# Fitting a two-helix minibinder to an aromatic surface

How does a small, soluble protein cover a patch of exposed hydrophobic side chains? Our target, a DUF1707 and DUF2154 domain-containing protein from a Geodermatophilaceae bacterium, presents loops and strands rich in phenylalanine. Such rings offer few hydrogen bonds to guide a partner, so a binder must match their shape while remaining folded itself.

Target sequence: MEIQRREPSRPDRAPTDEQRAAGVDVLQEAVGEGRLTLGEFTDRVDVVLAAATTAELHVALADLPRDLPVVGSSSSAPAAFSVFGDIRVSGRWRLRERNRGMTVFGDVRFDLRDSVCAEAEVTIEGRTVFGDVVVVVPEGVEAELSGFTIFGDRRLQLAAVPRHPHTPLVRVNGFTLFGDIRVVSSAARDGSSRRRRALSHGRDPHSRGAPPPVYPPKGQAP

Starting binder, 64 residues: NEEKKFMKEMYEEAMRIMEAMLRILERKLKKKGDGEDSEEIKRQIRMLKEGMEKLRKAFEKLFN

Here is the predicted structure of the unmutated complex.
């Protein structure tokens, strides 16, 4: 047992519960200020809670953006509208209190996994006539589904995982006449990215009738 | 019956939007005349007319 009072942390020591809580607080502040996306927040929180050493915990907190760059979409607040074609909102974008998309011939799709959010509660309204309304949230983000379809199904399919603290409640109002309305949880963009990179560098004649993607389990660290 | 009222409002709004778009495209076709660009406009006009008819028939069945 060391008797020293003021030592630099030894990076190979297990983090205390207080250090983990402080780490989550730092991440919560960052996501609340829009410095992290929802998906980045859930990934980093998993790392903080699973860290076996102080060094691993610091990795989750390293390189936090001081200020989040302005999202490339200046239309993060306004409604999107089309008649022919899909409304697709994905990648880095600011999730505001109210977010709307409408088309007639096509799908409305909101993917929140790479979005940034400073709100505690947000509403996503998707409307189409001939097509689907789909909202994708990161695992651990709570979502509710309202609205209806005349000829189709309405489905809320959230992963059965504990809710991540300090994530927004996502209220989805979906409306279509001919098509489905779906709200689904999906893991952050981990395996898809790597698969795309691999395919772009190599051509594989056996990739005809491609096999289903293989997703490694997230961060099972002892 | 609040749900039935809302469904009727959605139907009417959808029809209004499609009718307005149809008028815009028909005017556009008139100005442009025949050509490769006009084939896409003609296709969109057909989609609107067929979609409006499908929606009208479905709504009549639902509320008759």
């Amino acid at each position: 047992m060391e008797i020293q009072r003021r030592e630099p942390s030894r990076p190979d020591r297990a983090p205390t519960d207080e250090q983990r809580a402080a780490g989550v607080d730092v991440l919560q502040e960052a996501v609340g200020e829009g410095r992290l996306t929802l998906g980045e927040f859930t990934d980093r929180v998993d790392v903080v809670l699973a860290a076996a050493t102080t060094a691993e915990l610091h990795v989750a907190l390293a390189d936090l953006p001081r200020d989040l760059p302005v999202v490339g979409s200046s239309s993060s607040a306004p409604a999107a509208f089309s008649v022919f074609g899909d409304i697709r909102v994905s990648g880095r974008w600011r999730l505001r209190e109210r977010n709307r998309g409408m088309t007639v011939f096509g799908d409305v799709r909101f993917d929140l996994r790479d979005s940034v959010c400073a709100e505690a509660e947000v509403t996503i309204e998707g409307r189409t006539v001939f097509g689907d309304v789909v909202v994708v949230v990161p695992e651990g983000v709570e979502a509710e589904l309202s609205g209806f379809t005349i000829f189709g199904d309405r489905r809320l399919q959230l992963a059965a995982v504990p809710r991540h603290p300090h994530t927004p409640l996502v209220r989805v109002n979906g409306f279509t006449l001919f098509g489905d309305i779906r709200v689904v949880s999906s893991a952050a963009r981990d395996g898809s990215s790597r698969r795309r990179r691999a395919l772009s560098h190599g051509r594989d004649p056996h990739s005809r009738g491609a096999p289903p993607p293989v997703y490694p389990p997230k961060g099972q660290a002892p | 019956n609040e749900e039935k009222k809302f469904m009727k409002e959605m139907y009417e709004e959808a029809m209004r939007i499609m009718e307005a778009m149809l008028r815009i495209l028909e005017r556009k076709l008139k100005k442009k005349g025949d050509g490769e660009d006009s084939e896409e406009i003609k296709r969109q006009i057909r989609m609107l007319k067929e979609g409006m008819e499908k929606l009208r028939k479905a709504f009549e069945k639902l509320f008759n």

Every structure here is computed, and every effect comes from comparing predicted complexes, with nothing measured. Each step alters the working design, the best so far. Substitutions always belong to the binder, and target residues are marked as such.

## Contacts along the aromatic loops

Step 1. What does F6Q/M7Q/A58G do? On helix 1, F6 packs against target F148 and F175, and M7 against target F148 and I150. On helix 2, A58 meets target F151.

Result: The predicted effect is positive, and this becomes the working design. Q6 keeps target F148, Q7 keeps both partners, and G58 only grazes target F151. Binder E3 now reaches target F148, and M10 gains target T176. Glutamine may suit this edge because its methylenes can lie against a ring while its amide stays in water, though no single substitution can claim the gain.

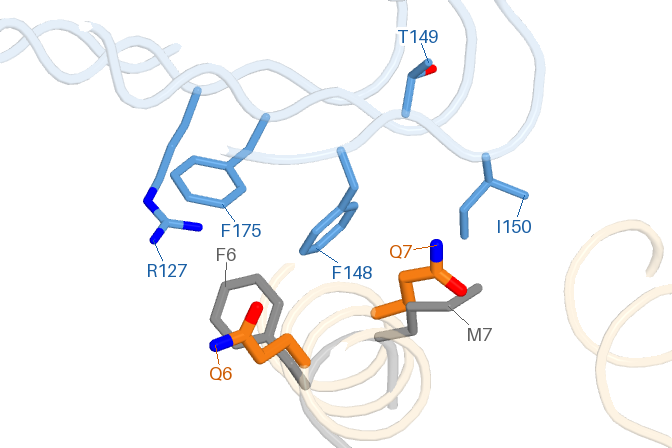
M7Q and F6Q near target F148, I150 and F175, with old side chains gray, new ones orange and target residues blue. These views use one predicted model apiece and draw its polar contacts as dashes; the text counts only contacts that most of the models share.

Step 2. How does M18L/K28R/Q44K fare? M18, midway along helix 1, lies against target V104 and F105. K28 has no lasting contact, and Q44 on helix 2 touches target F84.

Result: The variant is predicted to bind more weakly and is set aside. L18 holds target F105 but loses V104, K44 still meets target F84, and R28 stays free. Binder L55 trades target L177 for F130. Branched leucine may lack the reach of methionine.

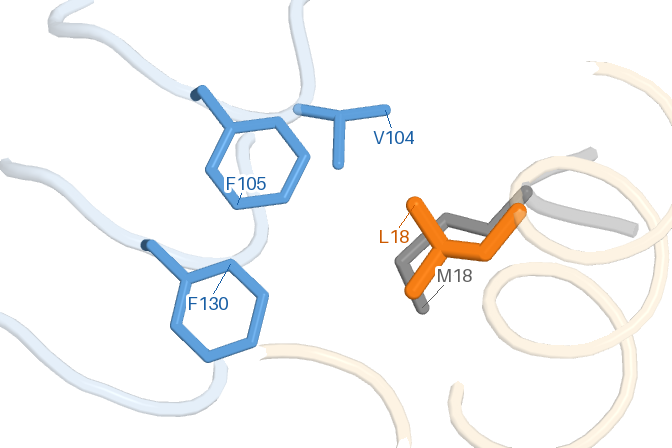
M18L beside target V104, F105 and F130.

Step 3. What follows from L48G/L55D/L62V, all on helix 2? L48 covers target F84 and F105, L55 touches target L177, and L62 meets target I150.

Result: The modelled interface deteriorates sharply, and no reliable pose emerges. Glycine removes a side chain and tends to loosen a helix, while aspartate brings charge to a nonpolar contact. Either could account for the loss.

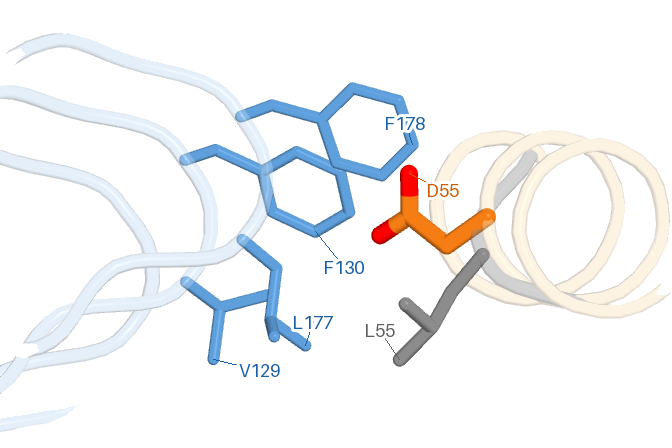
L55D laid onto the earlier pose, near target V129, F130, L177 and F178.

Step 4. How does helix 1 respond to Q6T/I17L/L25F? Q6 rests on target F148, I17 on target F81, and L25 on target F84.

Result: The predicted effect is strongly negative, and the binder cannot be placed with confidence. Threonine is less helix-friendly than glutamine, leucine moves a branch point, and phenylalanine adds bulk. Shape may matter as much as hydrophobicity.

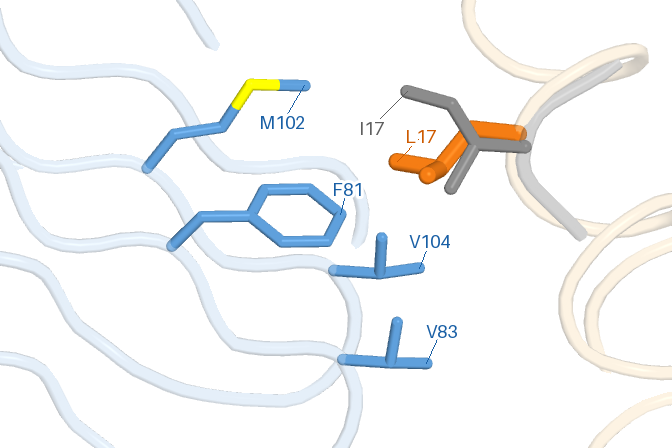
I17L laid onto the earlier pose, near target F81, V83, M102 and V104.

Step 5. What about I17M/M47V/L55E? I17 contacts target F81, M47 spans target F84 and F105 from helix 2, and L55 meets target L177.

Result: This combination is expected to reduce affinity greatly, and it yields no trustworthy pose. Valine may be too short to span the rings. Both acidic replacements of L55 accompany large losses, as do both replacements of I17, but neither position is tested alone.

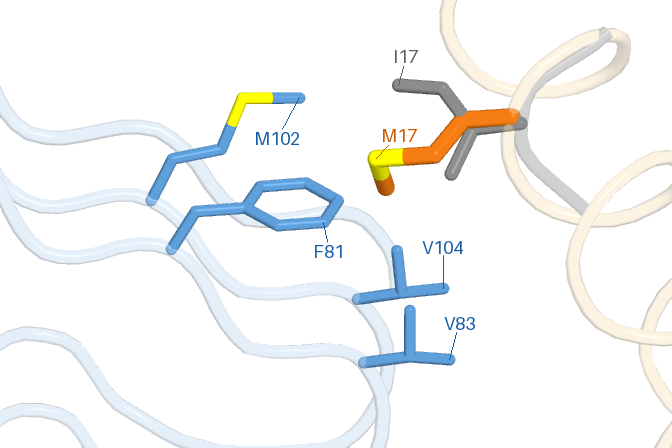
I17M superimposed on the earlier pose, near target F81, V83, M102 and V104.

Step 6. Where does M21E/L48V/F63T lead? M21 on helix 1 packs against target V83, L48 against target F84 and F105, and F63, near the C-terminus, just brushes target I150.

Result: The modelled interface deteriorates. E21 touches target V83 and F84, V48 loses target F105, T63 makes no lasting contact, and binder E3 leaves target F148. A carboxylate among nonpolar groups and a shorter side chain at 48 are both plausible costs.

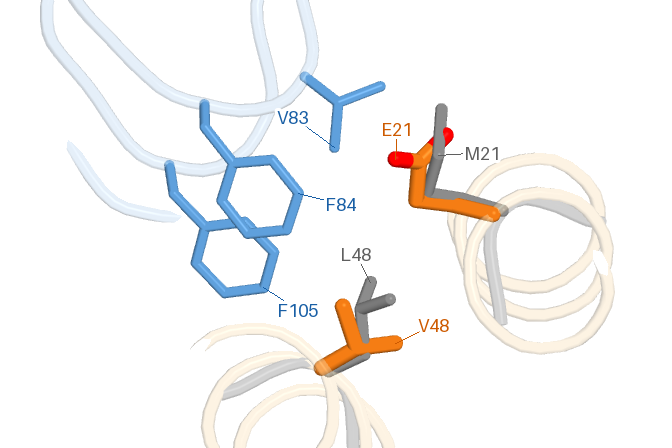
L48V and M21E beside target V83, F84 and F105.

Step 7. What comes of K54R/L62E on helix 2? K54 lies along target F130 and F178, and L62 against target I150.

Result: The variant is predicted to bind far more weakly, with no dependable pose. Arginine preserves the charge but may fit the rings differently from lysine, while glutamate puts a charge where leucine met a hydrocarbon side chain.

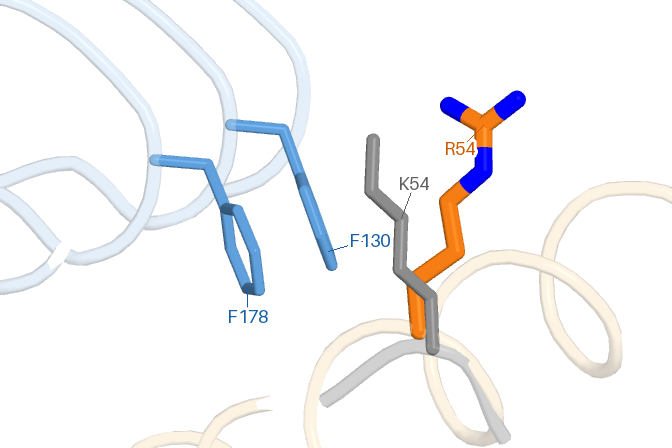
K54R laid onto the earlier pose, near target F130 and F178.

## The flanks and the central face

Step 8. What happens with K4R/I24V/K30A? All three positions lie on helix 1, and none has a persistent target contact.

Result: These substitutions are expected to enhance affinity, and all carry forward into the working design. V24 now packs against target L49, outside the aromatic patch, while R4 and A30 stay free. The new contact may help, as may alanine's preference for helices, but their shares are unknown.

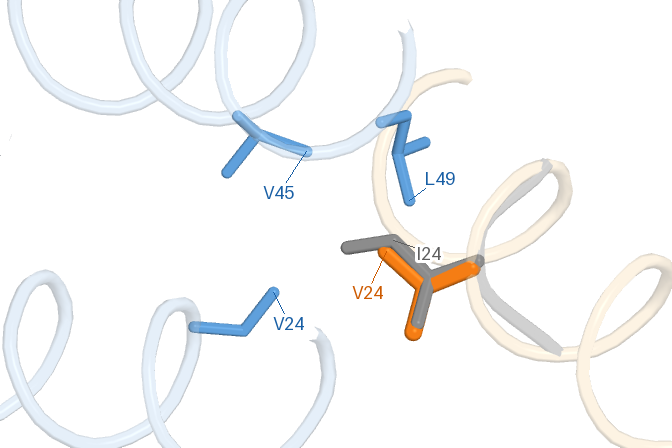
I24V near target V24, V45 and L49, with the old binder laid onto the new pose.

Step 9. What does M10D/G51M bring? M10 on helix 1 nestles among target F148, F175, T176 and L177. G51 on helix 2 lies at the edge of contact with target F105 and F130.

Result: The predicted effect is severely negative, leaving the pose unresolved. Aspartate would bury a charge in a largely nonpolar recess, and methionine at 51 may crowd the rings that glycine leaves room for.

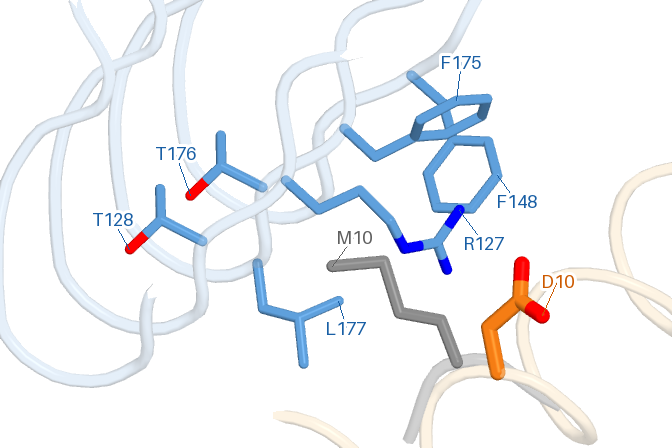
M10D laid onto the earlier pose, near target R127, F148, F175, T176 and L177.

Step 10. How does Q7I/M21Q/R43W compare? Q7 touches target F148 and I150, M21 touches target V83, and R43 on helix 2 has no regular partner.

Result: The modelled interface deteriorates markedly. I7 and Q21 keep the old partners, and W43 gains target F84. However, binder L25 loses that same ring and M10 loses target T176. Tryptophan may displace existing packing instead of adding to it.

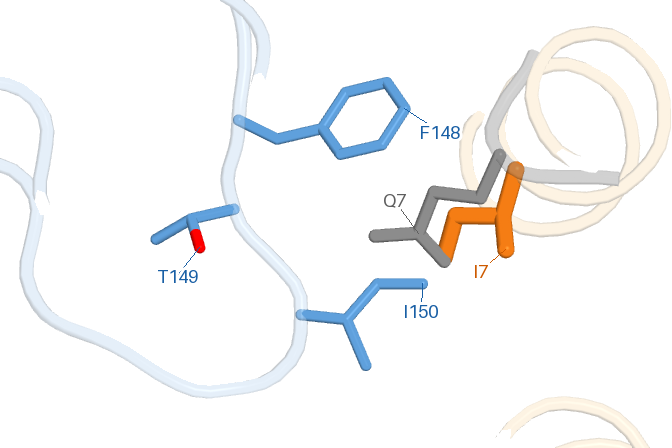
Q7I beside target F148, T149 and I150.

Step 11. What is the effect of R16Q/R43W? R16 on helix 1 packs against target T42, while R43 makes no sustained contact.

Result: Much weaker binding is predicted, and no convincing pose is found. Both variants carrying W43 fare poorly, but this one also shortens residue 16 and removes its charge, so the cause remains open.

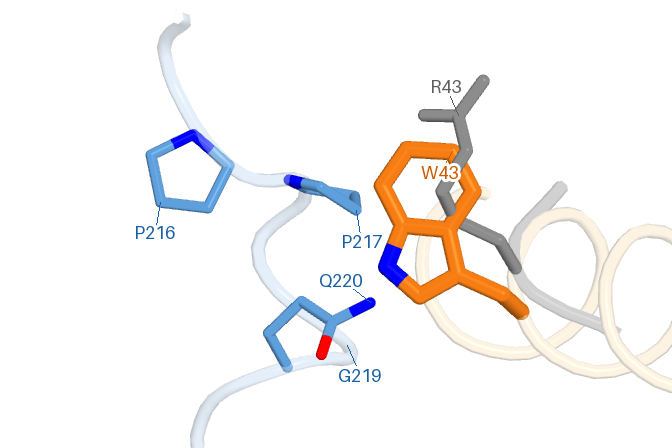
R43W laid onto the earlier pose, near target P216, P217, G219 and Q220.

Step 12. And what of R16S/R43S/K54V? R16 meets target T42, R43 is unpartnered, and K54 runs along target F130 and F178.

Result: This set is expected to reduce affinity steeply, with the binder's placement uncertain. Three long cations become short, neutral residues. Valine probably cannot reach across the rings, and since the arginine variant in step 7 also loses ground, lysine's slender chain may be what suits them.

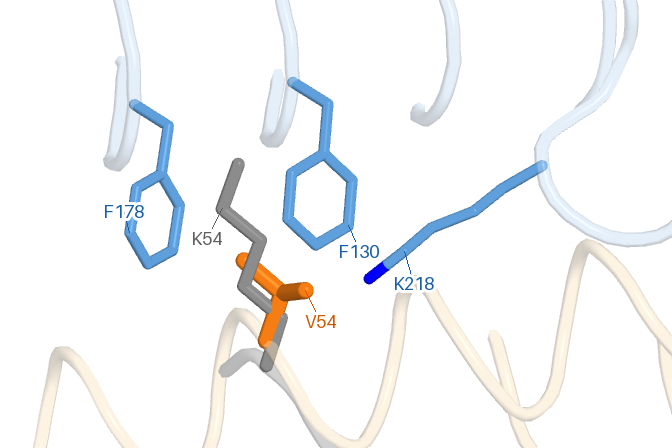
K54V superimposed on the earlier pose, near target F130, F178 and K218.

## Charged side chains and their neighbours

Step 13. How does R16D/L48F/E50L turn out? R16 contacts target T42, L48 covers target F84 and F105, and E50 on helix 2 has no stable partner.

Result: The predicted effect is heavily negative, and no pose is well supported. Reversing the charge at 16 could be responsible, as could crowding at 48. Variants with glycine, valine and phenylalanine there all fall behind, which hints that leucine's size fits.

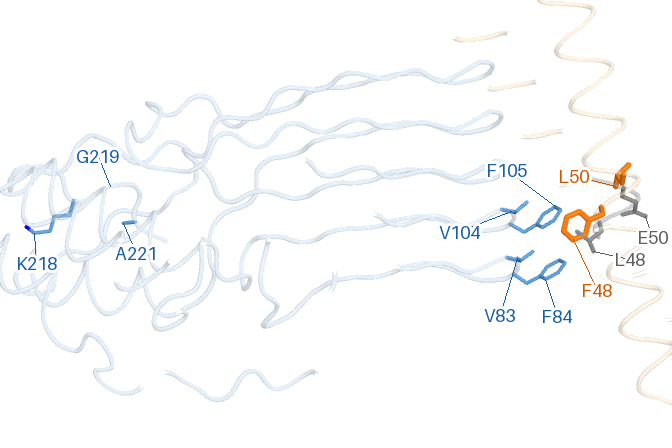
L48F and E50L near target V83, F84, V104, F105 and K218.

Step 14. What changes with R23Y/E50H? R23 on helix 1 forms a salt bridge with target D46, while E50 stays clear of the target.

Result: The variant is predicted to bind much more weakly. Neither new side chain finds a lasting partner. Losing the salt bridge is the simplest explanation, although E50 might also stabilize its own helix.

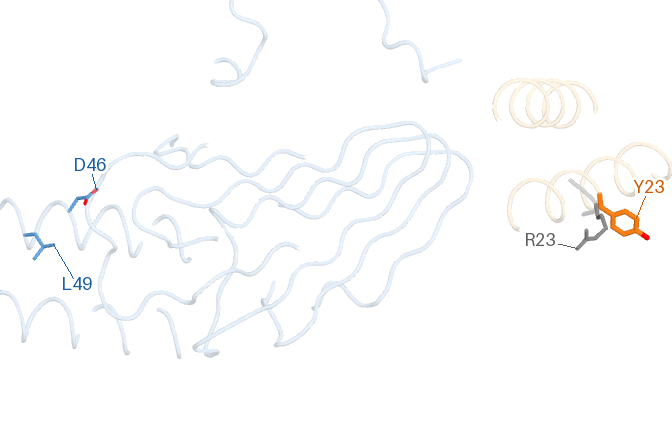
R23Y near target D46 and L49.

Step 15. What does M21L/R23N/K31Y do to helix 1? M21 touches target V83, R23 pairs with target D46, and K31 lies against target D17.

Result: The modelled interface deteriorates substantially. L21 reaches target V83 and F84, but N23 and Y31 lose their partners. Extra nonpolar contact does not appear to make up for removing two cations near target aspartates.

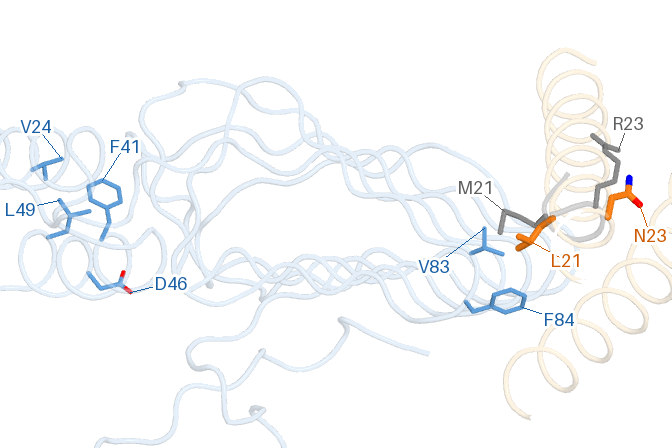
M21L and R23N near target F41, D46, L49, V83 and F84.

Step 16. How does R23Q/M47Q/F63K perform? R23 bridges to target D46, M47 packs against target F84 and F105, and F63 skims target I150.

Result: A large loss of affinity is expected. The binder shifts, and Q23 and K63 have no steady contacts. Q47 still meets both rings, though its amide may suit them less well. All three neutral replacements of R23 accompany large losses, suggesting that the charge matters.

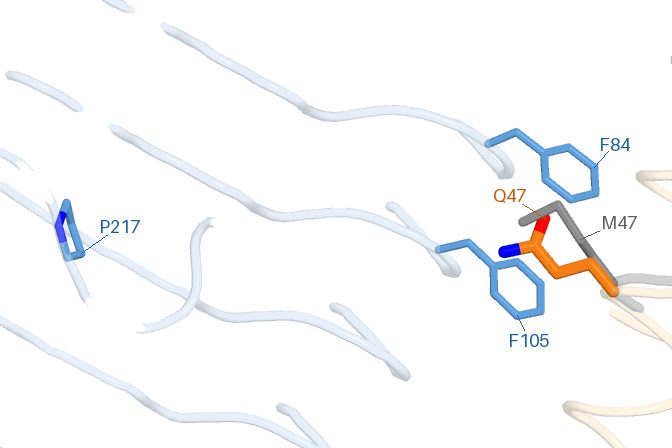
M47Q beside target F84, F105 and P217.

Step 17. What follows from R16E/R27Q/R46K? R16 touches target T42. R27 on helix 1 hydrogen-bonds to the backbone of target L49 and packs against target R20 despite their like charges. R46 on helix 2 is unpartnered.

Result: The predicted effect is strongly negative. The pose moves, and none of the new residues holds a contact. Any relief of repulsion at 27 seems outweighed by the lost interactions. Every variant replacing R16 does badly, though each carries other changes.

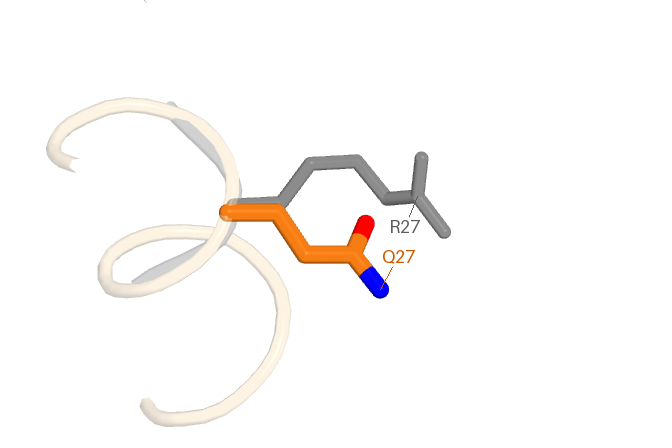
R27Q with the old binder laid onto the new pose, where no target residue is close enough to be drawn.

## The contacts at target I150 and L177

Step 18. What comes of Y11F/L62V? Y11 on helix 1 only brushes target L177, and L62 on helix 2 packs against target I150.

Result: The variant is predicted to bind more tightly and becomes the working design. F11 packs against target I150 and L177, V62 moves to target F151, and binder L55 loses target L177. Without its hydroxyl, the ring may settle more easily among nonpolar groups. The two substitutions share the credit, and the presence of V62 suggests that the loss in step 3 arose mainly from L48G or L55D.

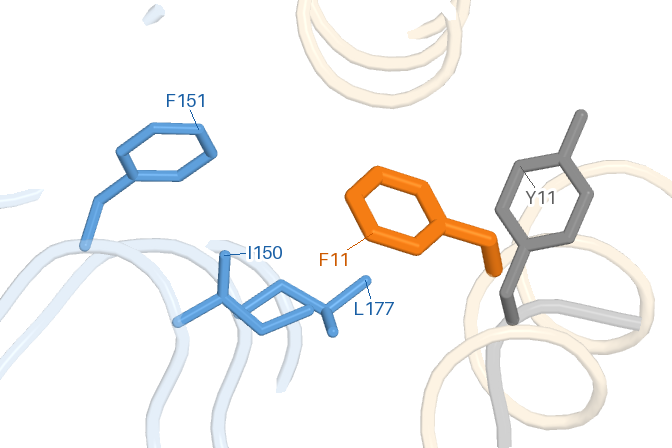
Y11F beside target I150, F151 and L177.

## The whole interface

The best design combines F6Q/M7Q/A58G, K4R/I24V/K30A and Y11F/L62V. Its modelled interface is confident and greatly improved over the start.

Final binder: NEERKQQKEMFEEAMRIMEAMLRVLERKLAKKGDGEDSEEIKRQIRMLKEGMEKLRKGFEKVFN

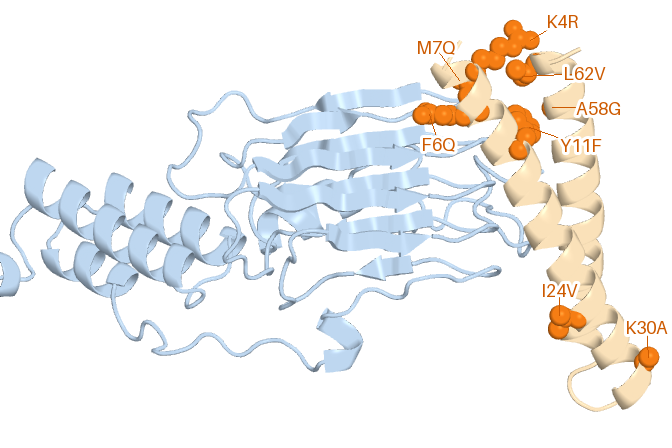
The final complex, with the target pale blue, the binder pale orange and side chains that differ from the start as orange spheres.

What does this target want? Because substitutions come in groups, each positional preference is an inference. The predictions favor a closely fitted nonpolar face: M10 in the recess by target F148, F175, T176 and L177; F11 against target I150 and L177; and M18 across target V104, F105 and F130. M21 covers target V83, L25, M47 and L48 gather around target F84, and V62 meets target F151. At the rim, the predictions favor polar side chains with enough hydrocarbon to lie on a ring, as Q6 and Q7 do at target F148 and K54 does at target F130 and F178.

They also favor keeping R16, R27 and R23, the last for its salt bridge to target D46, although those contacts appear in an intermediate design and are not established in the final one. They disfavor acids at 10, 21, 55 and 62, resizing L48, and added bulk at 25, 43 and 51, where well-matched packing seems to count for more than a larger hydrophobic side chain.